# Mutating an antibody against a bacterial antitoxin

The target is a bacterial antitoxin: MGTMEDRIIVNPKIMLGKPVIKGTRITVEVILEKLAAGFTKEEILLDYPRLTEKDVHAVLEYASKLVRKLEPPKYAQTPFAKISR

The starting antibody Fv, numbered sequentially along each chain: VH: QVQLVQSGGEVKKPGASVKVSCKASGYTFTDYPISWVRQAPGQGLEWMGWIYAPDGRANYEQKFQGRVTMTTDTSTGTAYMELRSLTSDDTAVYYCARGLYDEDLGIYTDAFGVWGQGTTVTVSS VL: DIQLTQSPDSLAVSLGERATINCKSSQSLSLFDPDDNELAWYQQKPGQPPKLLIYWASTRASGVPDRFSGSGSGTDFTLTISSLQAEDVAVYYCQQDLKSRYTFGGGTKVDIK

Predicted starting complex, target first:
């Protein structure tokens, strides 16, 4: 069970301090952008030979933890907005 | 001392196959992909593909897809490249190569800092 | 795939003079920061494997003399030998390591004039 702390680092000298996969200049952001554009995990791993499946999972876990810490949107407390859609 | 030592040169007939070995030493074999690069006489460098030992993933240059197989044996720290259906156009020196680790930043790169000595494969009738 | 075009194909330079080799990429080799480029330079002498000179466009590999320098960003890169020595007669190649499948330039032969 790898965690994002073991695989994701922030170093001001690397990519201007953007979160990267440890040992690379590959940002969490670029991996998320590729996944959002419809690239599969397997396609991403062909572009980056040293990355592993655990690294891609760590990117997703990092993003999930950031989202979990955010406050729920205020409109989730306004049921009329859902009905009027 | 980091080294990549390759198998000896070979003479082959058209239609045959060749399998070149590349024994790594002086580092943790599974930390780096191994790339294969060839060079025909008087020509430039041509990247053929890479193999990553921990999960066996390989990515081959398009012109070799279907004719090349790259493998590893992690117990001996050895990479292999097999090229099938040889023609005279496959006459070349075949190199294995490994990327670099930048100690200042703690980053791996696929600029090839370590090369094998090369294996000459001659394909003639 | 990313194509790399080197120029000139060959170059003759007097001892002690400056040699300049260009590499042009079909796609940008910059990462998010324009100063972060995935380009390497190699020197190859007859009968020898290539030797890494420069990586990340401008970072000199360990043991490489100060007269070798790399510059450029994006699609245009230069290898400079500030004062050519006899032992610098070789073929020089650029290589991109931004995306697998990696590619090399066609090479530039440097000779003494």
């Amino acid at each position: 069970m790898g965690t994002m702390e073991d695989r994701i680092i922030v170093n001001p000298k690397i990519m201007l301090g953007k979160p990267v996969i440890k040992g690379t200049r590959i940002t969490v952001e670029v991996i998320l952008e590729k996944l959002a554009a419809g690239f599969t995990k397997e396609e991403i791993l062909l572009d980056y030979p040293r990355l592993t499946e655990k690294d891609v999972h760590a990117v997703l876990e990092y993003a999930s933890k950031l989202v979990r810490k955010l406050e729920p949107p205020k409109y989730a407390q306004t049921p009329f907005a859902k009905i009027s859609r | 001392q980091v080294q990549l030592v390759q198998s000896g040169g070979e003479v082959k007939k058209p239609g045959a196959s060749v399998k070149v070995s590349c024994k790594a030493s002086g580092y943790t074999f599974t930390d780096y992909p191994i790339s294969w690069v060839r060079q025909a006489p008087g020509q430039g460098l041509e990247w053929m593909g890479w193999i990553y030992a921990p999960d066996g993933r390989a990515n081959y240059e398009q012109k070799f897809q279907g004719r090349v197989t790259m493998t590893t044996d992690t117990s001996t720290g050895t990479a292999y490249m097999e090229l099938r259906s040889l023609t005279s156009d496959d006459t070349a020196v075949y190199y294995c190569a490994r990327g670099l680790y930048d100690e200042d930043l703690g980053i791996y790169t696929d600029a090839f800092g370590v090369w094998g000595q090369g294996t000459t494969v001659t394909v003639s009738s | 795939d990313i194509q790399l075009t080197q120029s000139p194909d060959s170059l003759a330079v007097s001892l002690g003079e400056r040699a300049t080799i260009n590499c042009k990429s079909s796609q940008s080799l910059s990462l998010f920061d324009p100063d972060d480029n995935e380009l390497a330079w190699y020197q190859q002498k007859p009968g020898q494997p290539p030797k890494l000179l420069i990586y990340w466009a401008s970072t000199r590999a360990s043991g490489v003399p100060d007269r070798f320098s790399g510059s450029g960003s994006g699609t245009d890169f230069t290898l400079t030998i500030s004062s050519l020595q006899a032992e610098d007669v070789a073929v020089y190649y650029c290589q991109q390591d931004l995306k697998s499948r990696y590619t090399f330039g066609g090479g530039t032969k440097v000779d003494i004039k």

Nothing here has been measured; every structure and every effect on binding is predicted.

## 1. Heavy-chain 31 and 52, light-chain 36

With heavy-chain D31->F and Y52->K plus light-chain D36->Y, is binding tightened or loosened? Loosened greatly, by the look of the prediction.

At the start, heavy-chain Y52 lies against target R50 and T52 and hydrogen-bonds to the R50 backbone, while heavy-chain D31 just grazes that arginine. Light-chain D36 forms a salt bridge with target R25. The mutant cannot be placed reliably, but removing acids and adding a lysine near arginines plausibly spoils the charge match. The starting antibody remains our working design.

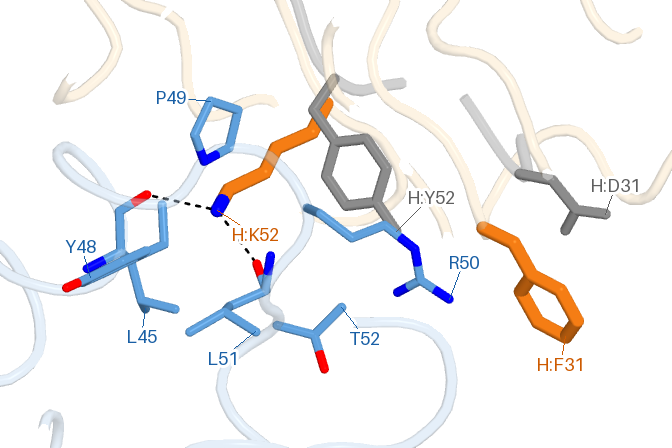
Heavy-chain Y52->K and D31->F near target P49, R50 and T52, with old side chains gray, new ones orange and target residues blue. Each close-up shows one of several predicted models, with close polar atoms joined by dashes; the discussion ignores those that don't recur across predictions.

## 2. Heavy-chain 31

Should we worry that heavy-chain D31->W might wreck binding? Yes, binding is predicted to worsen.

The aspartate only brushes target R50, yet tryptophan leaves the binding geometry uncertain. Lost charge attraction or added bulk could be responsible, though so faint a contact cannot settle it. We keep the aspartate.

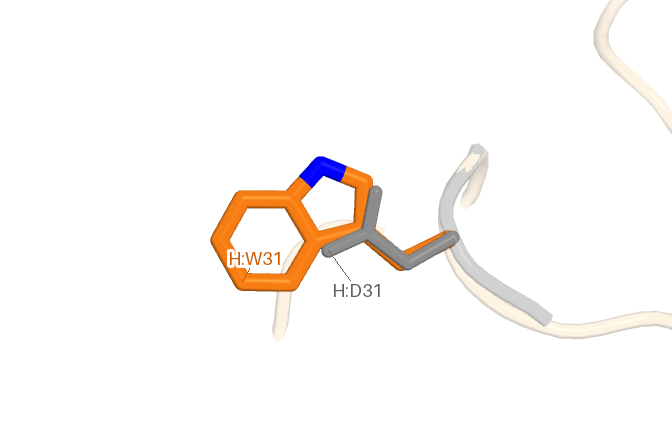
Heavy-chain D31->W, with no target residue near enough to draw.

## 3. Light-chain 38

True or false: would light-chain E38->D outperform the working design? False, the two are predicted to tie.

Either acid forms a salt bridge with target R25, suggesting that the exact reach matters little. Nearby, light-chain L31 loses target M15 and R25, while light-chain F32 picks up that methionine. The glutamate stays.

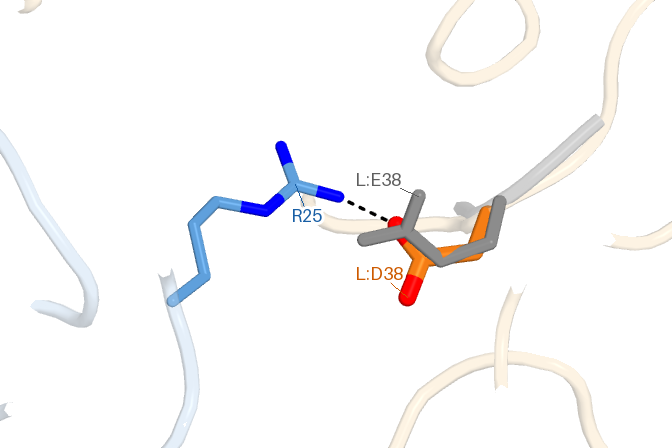
Light-chain E38->D beside target R25.

## 4. Light-chain 32, 99 and 100

How would you rate light-chain F32->N, K99->L and S100->G together? Beneficial, most likely, with a large predicted gain.

Light-chain F32 rests on target L16 and K18. The asparagine instead meets target M15, T27 and V30, hydrogen-bonding to T27 and the R25 backbone.

In CDR-L3, leucine settles against target D47, which lysine only skimmed. Glycine replaces serine's contact with a backbone-to-backbone hydrogen bond to the same aspartate, perhaps because its flexibility lets the main chain turn toward it. Light-chain R101 also gains a salt bridge there.

Heavy-chain contacts shift too: Y32 replaces P33 and Y108 against target R50, and I107 loses target I14. No single mutation can claim the gain, and all three enter the working design.

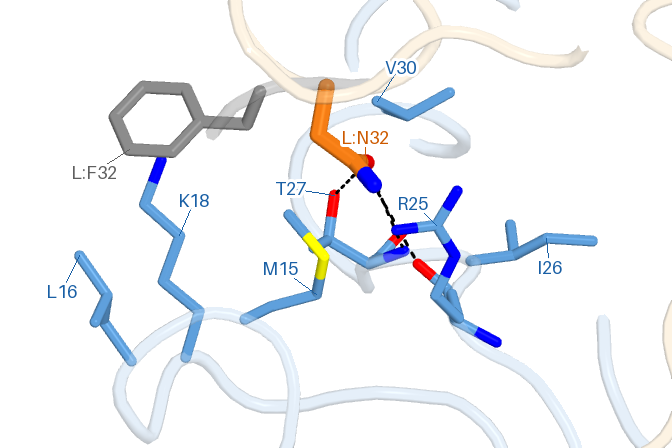
Light-chain F32->N among target M15, L16, K18, R25, T27 and V30.

## 5. Heavy-chain 59

Does heavy-chain N59->K hurt binding? No, predicted binding is essentially unchanged.

Like asparagine, lysine touches target L46 and hydrogen-bonds to its backbone, and it adds a salt bridge with target D47. Among other shifts, however, light-chain N32 loses target M15 and its hydrogen bond to target T27. These losses, or the cost of stripping water from the charges, may cancel the benefit. The working design stands.

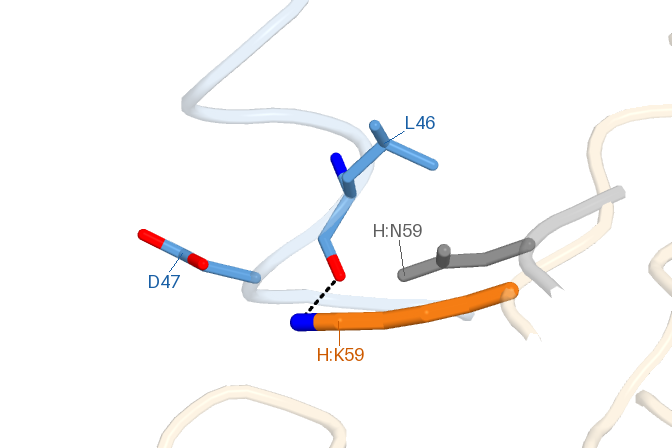
Heavy-chain N59->K beside target L46 and D47.

## 6. Heavy-chain 59 and 109, light-chain 61

Before we order heavy-chain N59->K and T109->V with light-chain A61->V, do they hurt binding? No, they are actually predicted to help.

The lysine again holds target L46 and pairs with D47. Heavy-chain T109 only grazed target R50, and neither new valine makes lasting target contact. Heavy-chain P33 and Y52 take over from Y32 against target R50, heavy-chain I107 regains target I14, and light-chain N32 leaves target T27.

Since lysine alone ties, one or both valines probably contribute indirectly, perhaps by adjusting loop positions. We carry all three forward.

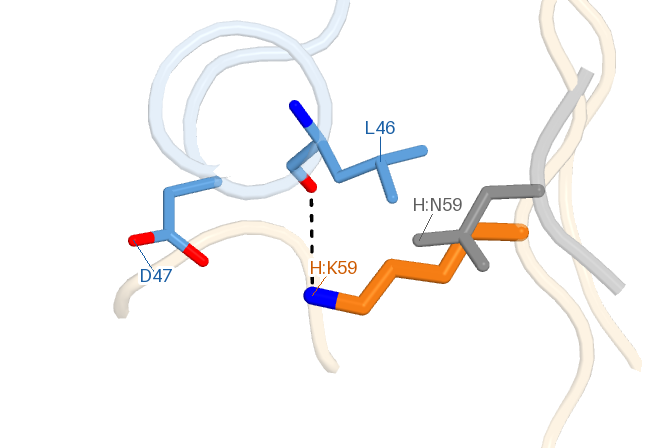
Heavy-chain N59->K with target L46 and D47.

## 7. Heavy-chain 106

With heavy-chain G106->D, does binding tighten or loosen? Seemingly neither, as modelled.

Glycine skims target G23, and aspartate only brushes target K22 and G23. The new acid forms no salt bridge despite the nearby lysine. We keep glycine.

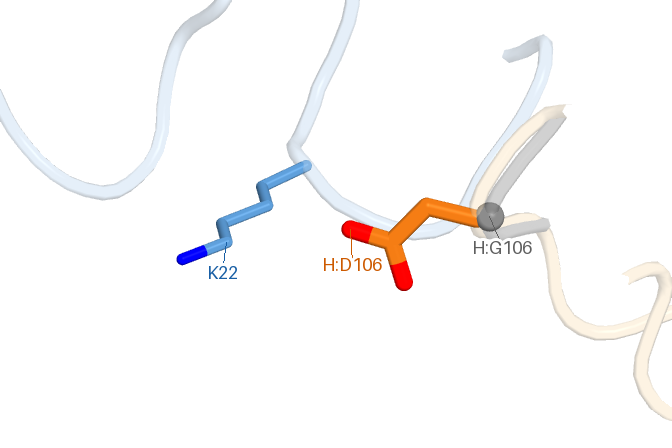
Heavy-chain G106->D near target K22.

## 8. Heavy-chain 108

Should we fear for binding with heavy-chain Y108->F? No, the prediction leaves binding about where it is.

Both rings lie against target R50, and the backbone hydrogen bond with target G23 survives, although snug contact with that glycine is lost. The hydroxyl appears dispensable, but with nothing gained, tyrosine stays.

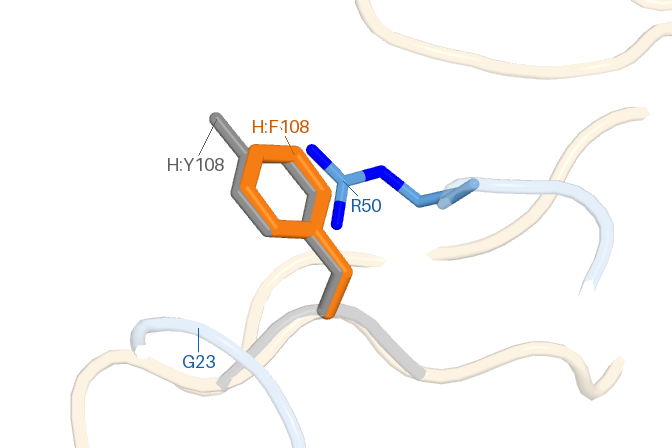
Heavy-chain Y108->F with target G23 and R50.

## 9. Heavy-chain 105 and 108, light-chain 99

True or false: would heavy-chain L105->Y and Y108->R with light-chain L99->E beat the working design? False, the variant is expected to underperform.

Heavy-chain Y105 keeps leucine's contact with target K13 and adds I14. Heavy-chain R108 retains the backbone bond with target G23 and adds hydrogen bonds to target R50, which gains a salt bridge with heavy-chain D110 but loses heavy-chain D31, P33 and Y52.

Light-chain L99 touched target D47 and Y48; glutamate pairs with target K34 but puts a negative charge beside D47. That repulsion, or the rearrangement around target R50, may outweigh the new bonds. We adopt none of the three.

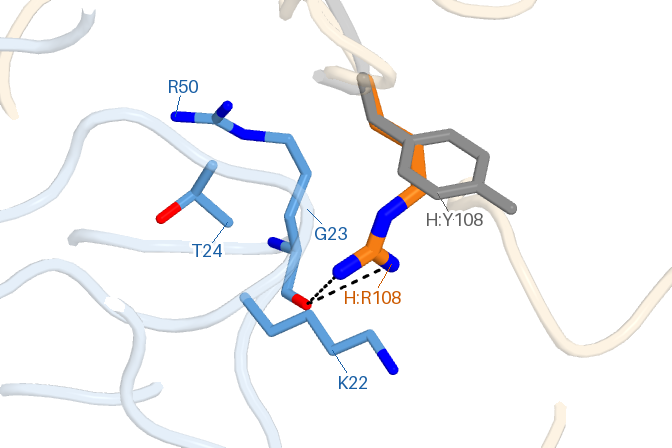
Heavy-chain Y108->R among target K22, G23, T24 and R50.

## 10. Light-chain 35

How does light-chain D35->Y rate for binding? Most likely neutral, according to the prediction.

A backbone hydrogen bond to target R25 gives way to contact with the hydrophobic target L16, apparently an even trade. The aspartate stays.

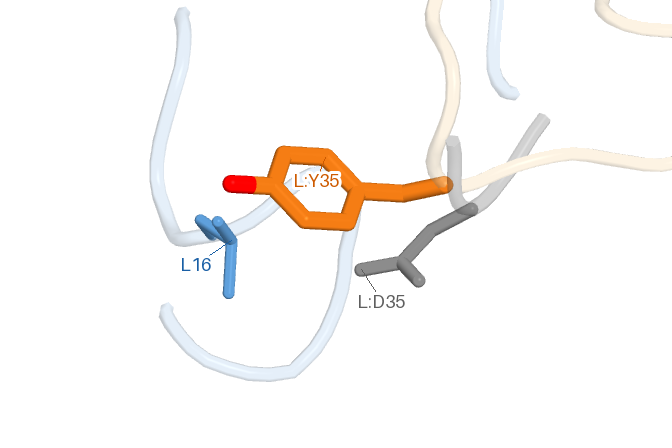
Light-chain D35->Y beside target L16.

## 11. Heavy-chain 106, light-chain 32 and 99

Does heavy-chain G106->D with light-chain N32->L and L99->A hurt binding? No, computed binding hardly moves.

Heavy-chain 106 still only grazes target G23. Light-chain 32 trades close contact with target V30 for glancing contact with V30, E33 and K34. Light-chain A99 keeps target D47 but loses Y48, suggesting that leucine's bulk is not essential, though effects could offset each other. The working design is unchanged.

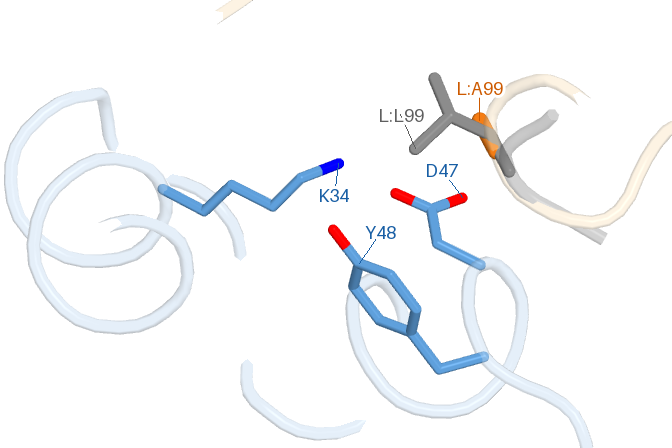
Light-chain L99->A near target K34, D47 and Y48.

## 12. Heavy-chain 107, light-chain 32 and 33

Before heavy-chain I107->V and light-chain N32->F and D33->F go on the order sheet, do they cost us binding? No, they are predicted to be essentially neutral.

The shorter valine keeps target G23 and T24 but loses I14 and R25. Light-chain F32 meets target V30 as asparagine did. Light-chain F33 touches target M15 and K18, giving up aspartate's salt bridge to that lysine. Added aromatic surface may balance the losses. We carry none forward.

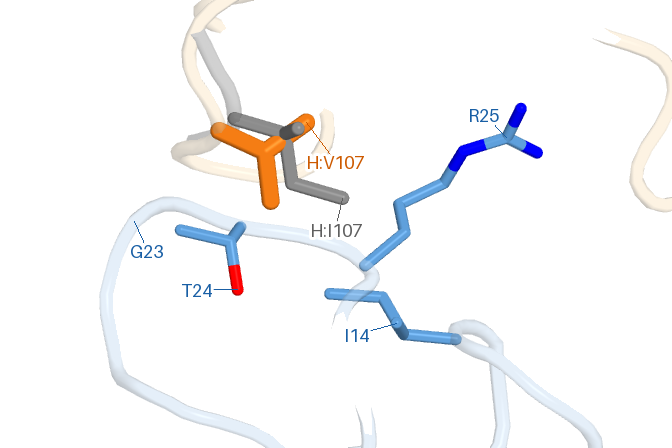
Heavy-chain I107->V with target I14, G23, T24 and R25.

## 13. Heavy-chain 33, 57 and 108

With heavy-chain P33->V, R57->I and Y108->D, is binding tighter or looser? Far looser, going by the prediction.

Heavy-chain P33 sits against target P49 and R50, heavy-chain Y108 against target G23 and R50, and heavy-chain R57 hydrogen-bonds to the target backbone at L45, P49 and L51. Isoleucine's side chain cannot donate those bonds, and aspartate offers no ring to lie along an arginine. Without a trustworthy structure for the mutant, we cannot divide the blame. All three are dropped.

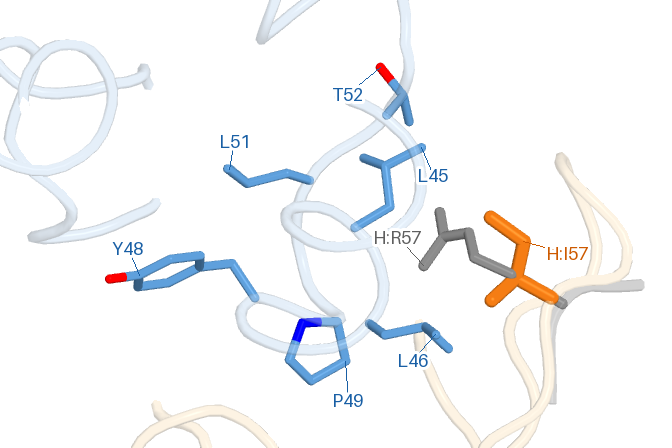
Heavy-chain R57->I among target L45, L46, P49 and L51.

## 14. Heavy-chain 33, 105 and 107

Should heavy-chain P33->Q, L105->R and I107->Q worry us? Yes, binding is predicted to worsen sharply.

Heavy-chain Q33 scarcely reaches target P49 and R50, where proline sat closely. Heavy-chain R105 loses leucine's contact with target K13, possibly through charge repulsion. Heavy-chain Q107 keeps isoleucine's neighbours and adds a hydrogen bond to the target T24 backbone.

Elsewhere, heavy-chain Y52 loses target R50, and light-chain E38 its salt bridge with target R25. Polar replacements seem collectively unsuited to these nonpolar positions, and we discard them.

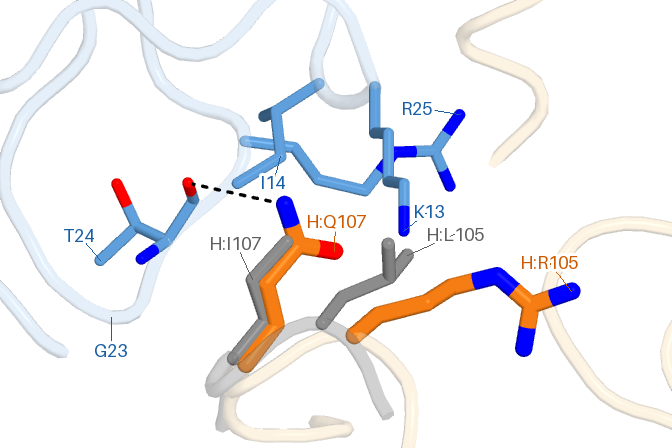
Heavy-chain I107->Q and L105->R near target K13, I14, G23, T24 and R25.

## 15. Heavy-chain 110

True or false: would heavy-chain D110->N outperform the working design? True, it is predicted to bind better.

Neither residue touches the target consistently, so contacts do not explain the gain. Removing the charge might alter how CDR-H3 sits, but that is conjecture. The asparagine joins the working design.

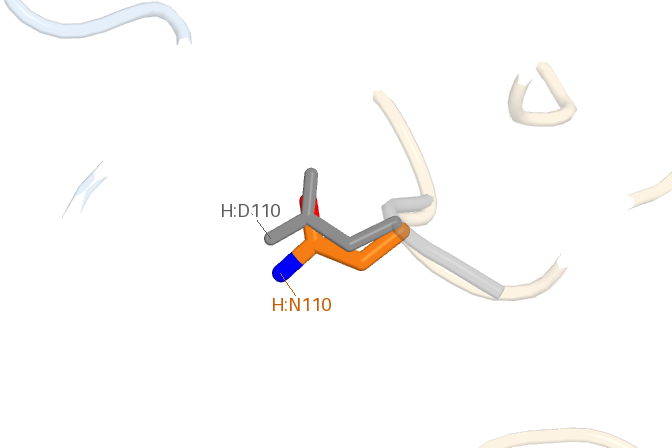
Heavy-chain D110->N, with no target residue close enough to show.

## What does this target want?

The best design combines heavy-chain N59->K, T109->V and D110->N with light-chain F32->N, A61->V, K99->L and S100->G. Its interface is confidently modelled, and it is predicted to bind far better than the start.

Its sequence: VH: QVQLVQSGGEVKKPGASVKVSCKASGYTFTDYPISWVRQAPGQGLEWMGWIYAPDGRAKYEQKFQGRVTMTTDTSTGTAYMELRSLTSDDTAVYYCARGLYDEDLGIYVNAFGVWGQGTTVTVSS VL: DIQLTQSPDSLAVSLGERATINCKSSQSLSLNDPDDNELAWYQQKPGQPPKLLIYWASTRVSGVPDRFSGSGSGTDFTLTISSLQAEDVAVYYCQQDLLGRYTFGGGTKVDIK

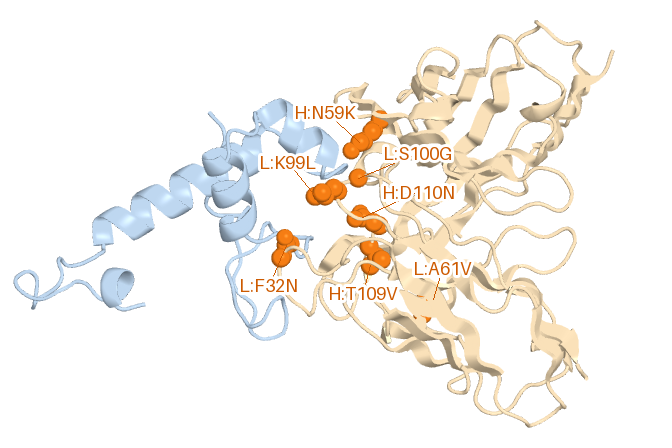
The final complex, with the target pale blue, the binder pale orange and side chains that differ from the start as orange spheres.

Along target L45 to L51, the predictions favor backbone hydrogen bonds, supplied by heavy-chain R57 and K59 and light-chain G100. Around these they favor nonpolar and aromatic surfaces: heavy-chain P33, W50 and Y52, light-chain L99, and tyrosine or phenylalanine at heavy-chain 108.

Around target K13, I14 and G23 to R25, they favor aliphatic side chains at heavy-chain 105 and 107, with light-chain W56 and either acid at light-chain 38 meeting the target arginine. Light-chain 32, 33 and 35 appear more forgiving, and positions without lasting contact, such as heavy-chain 110, can still matter.

The predictions disfavor tryptophan at heavy-chain 31. On the weaker evidence of combined mutations, they also argue against an acid beside target D47, added positive charge near target K13 or R50, and replacing heavy-chain P33, Y52 or R57.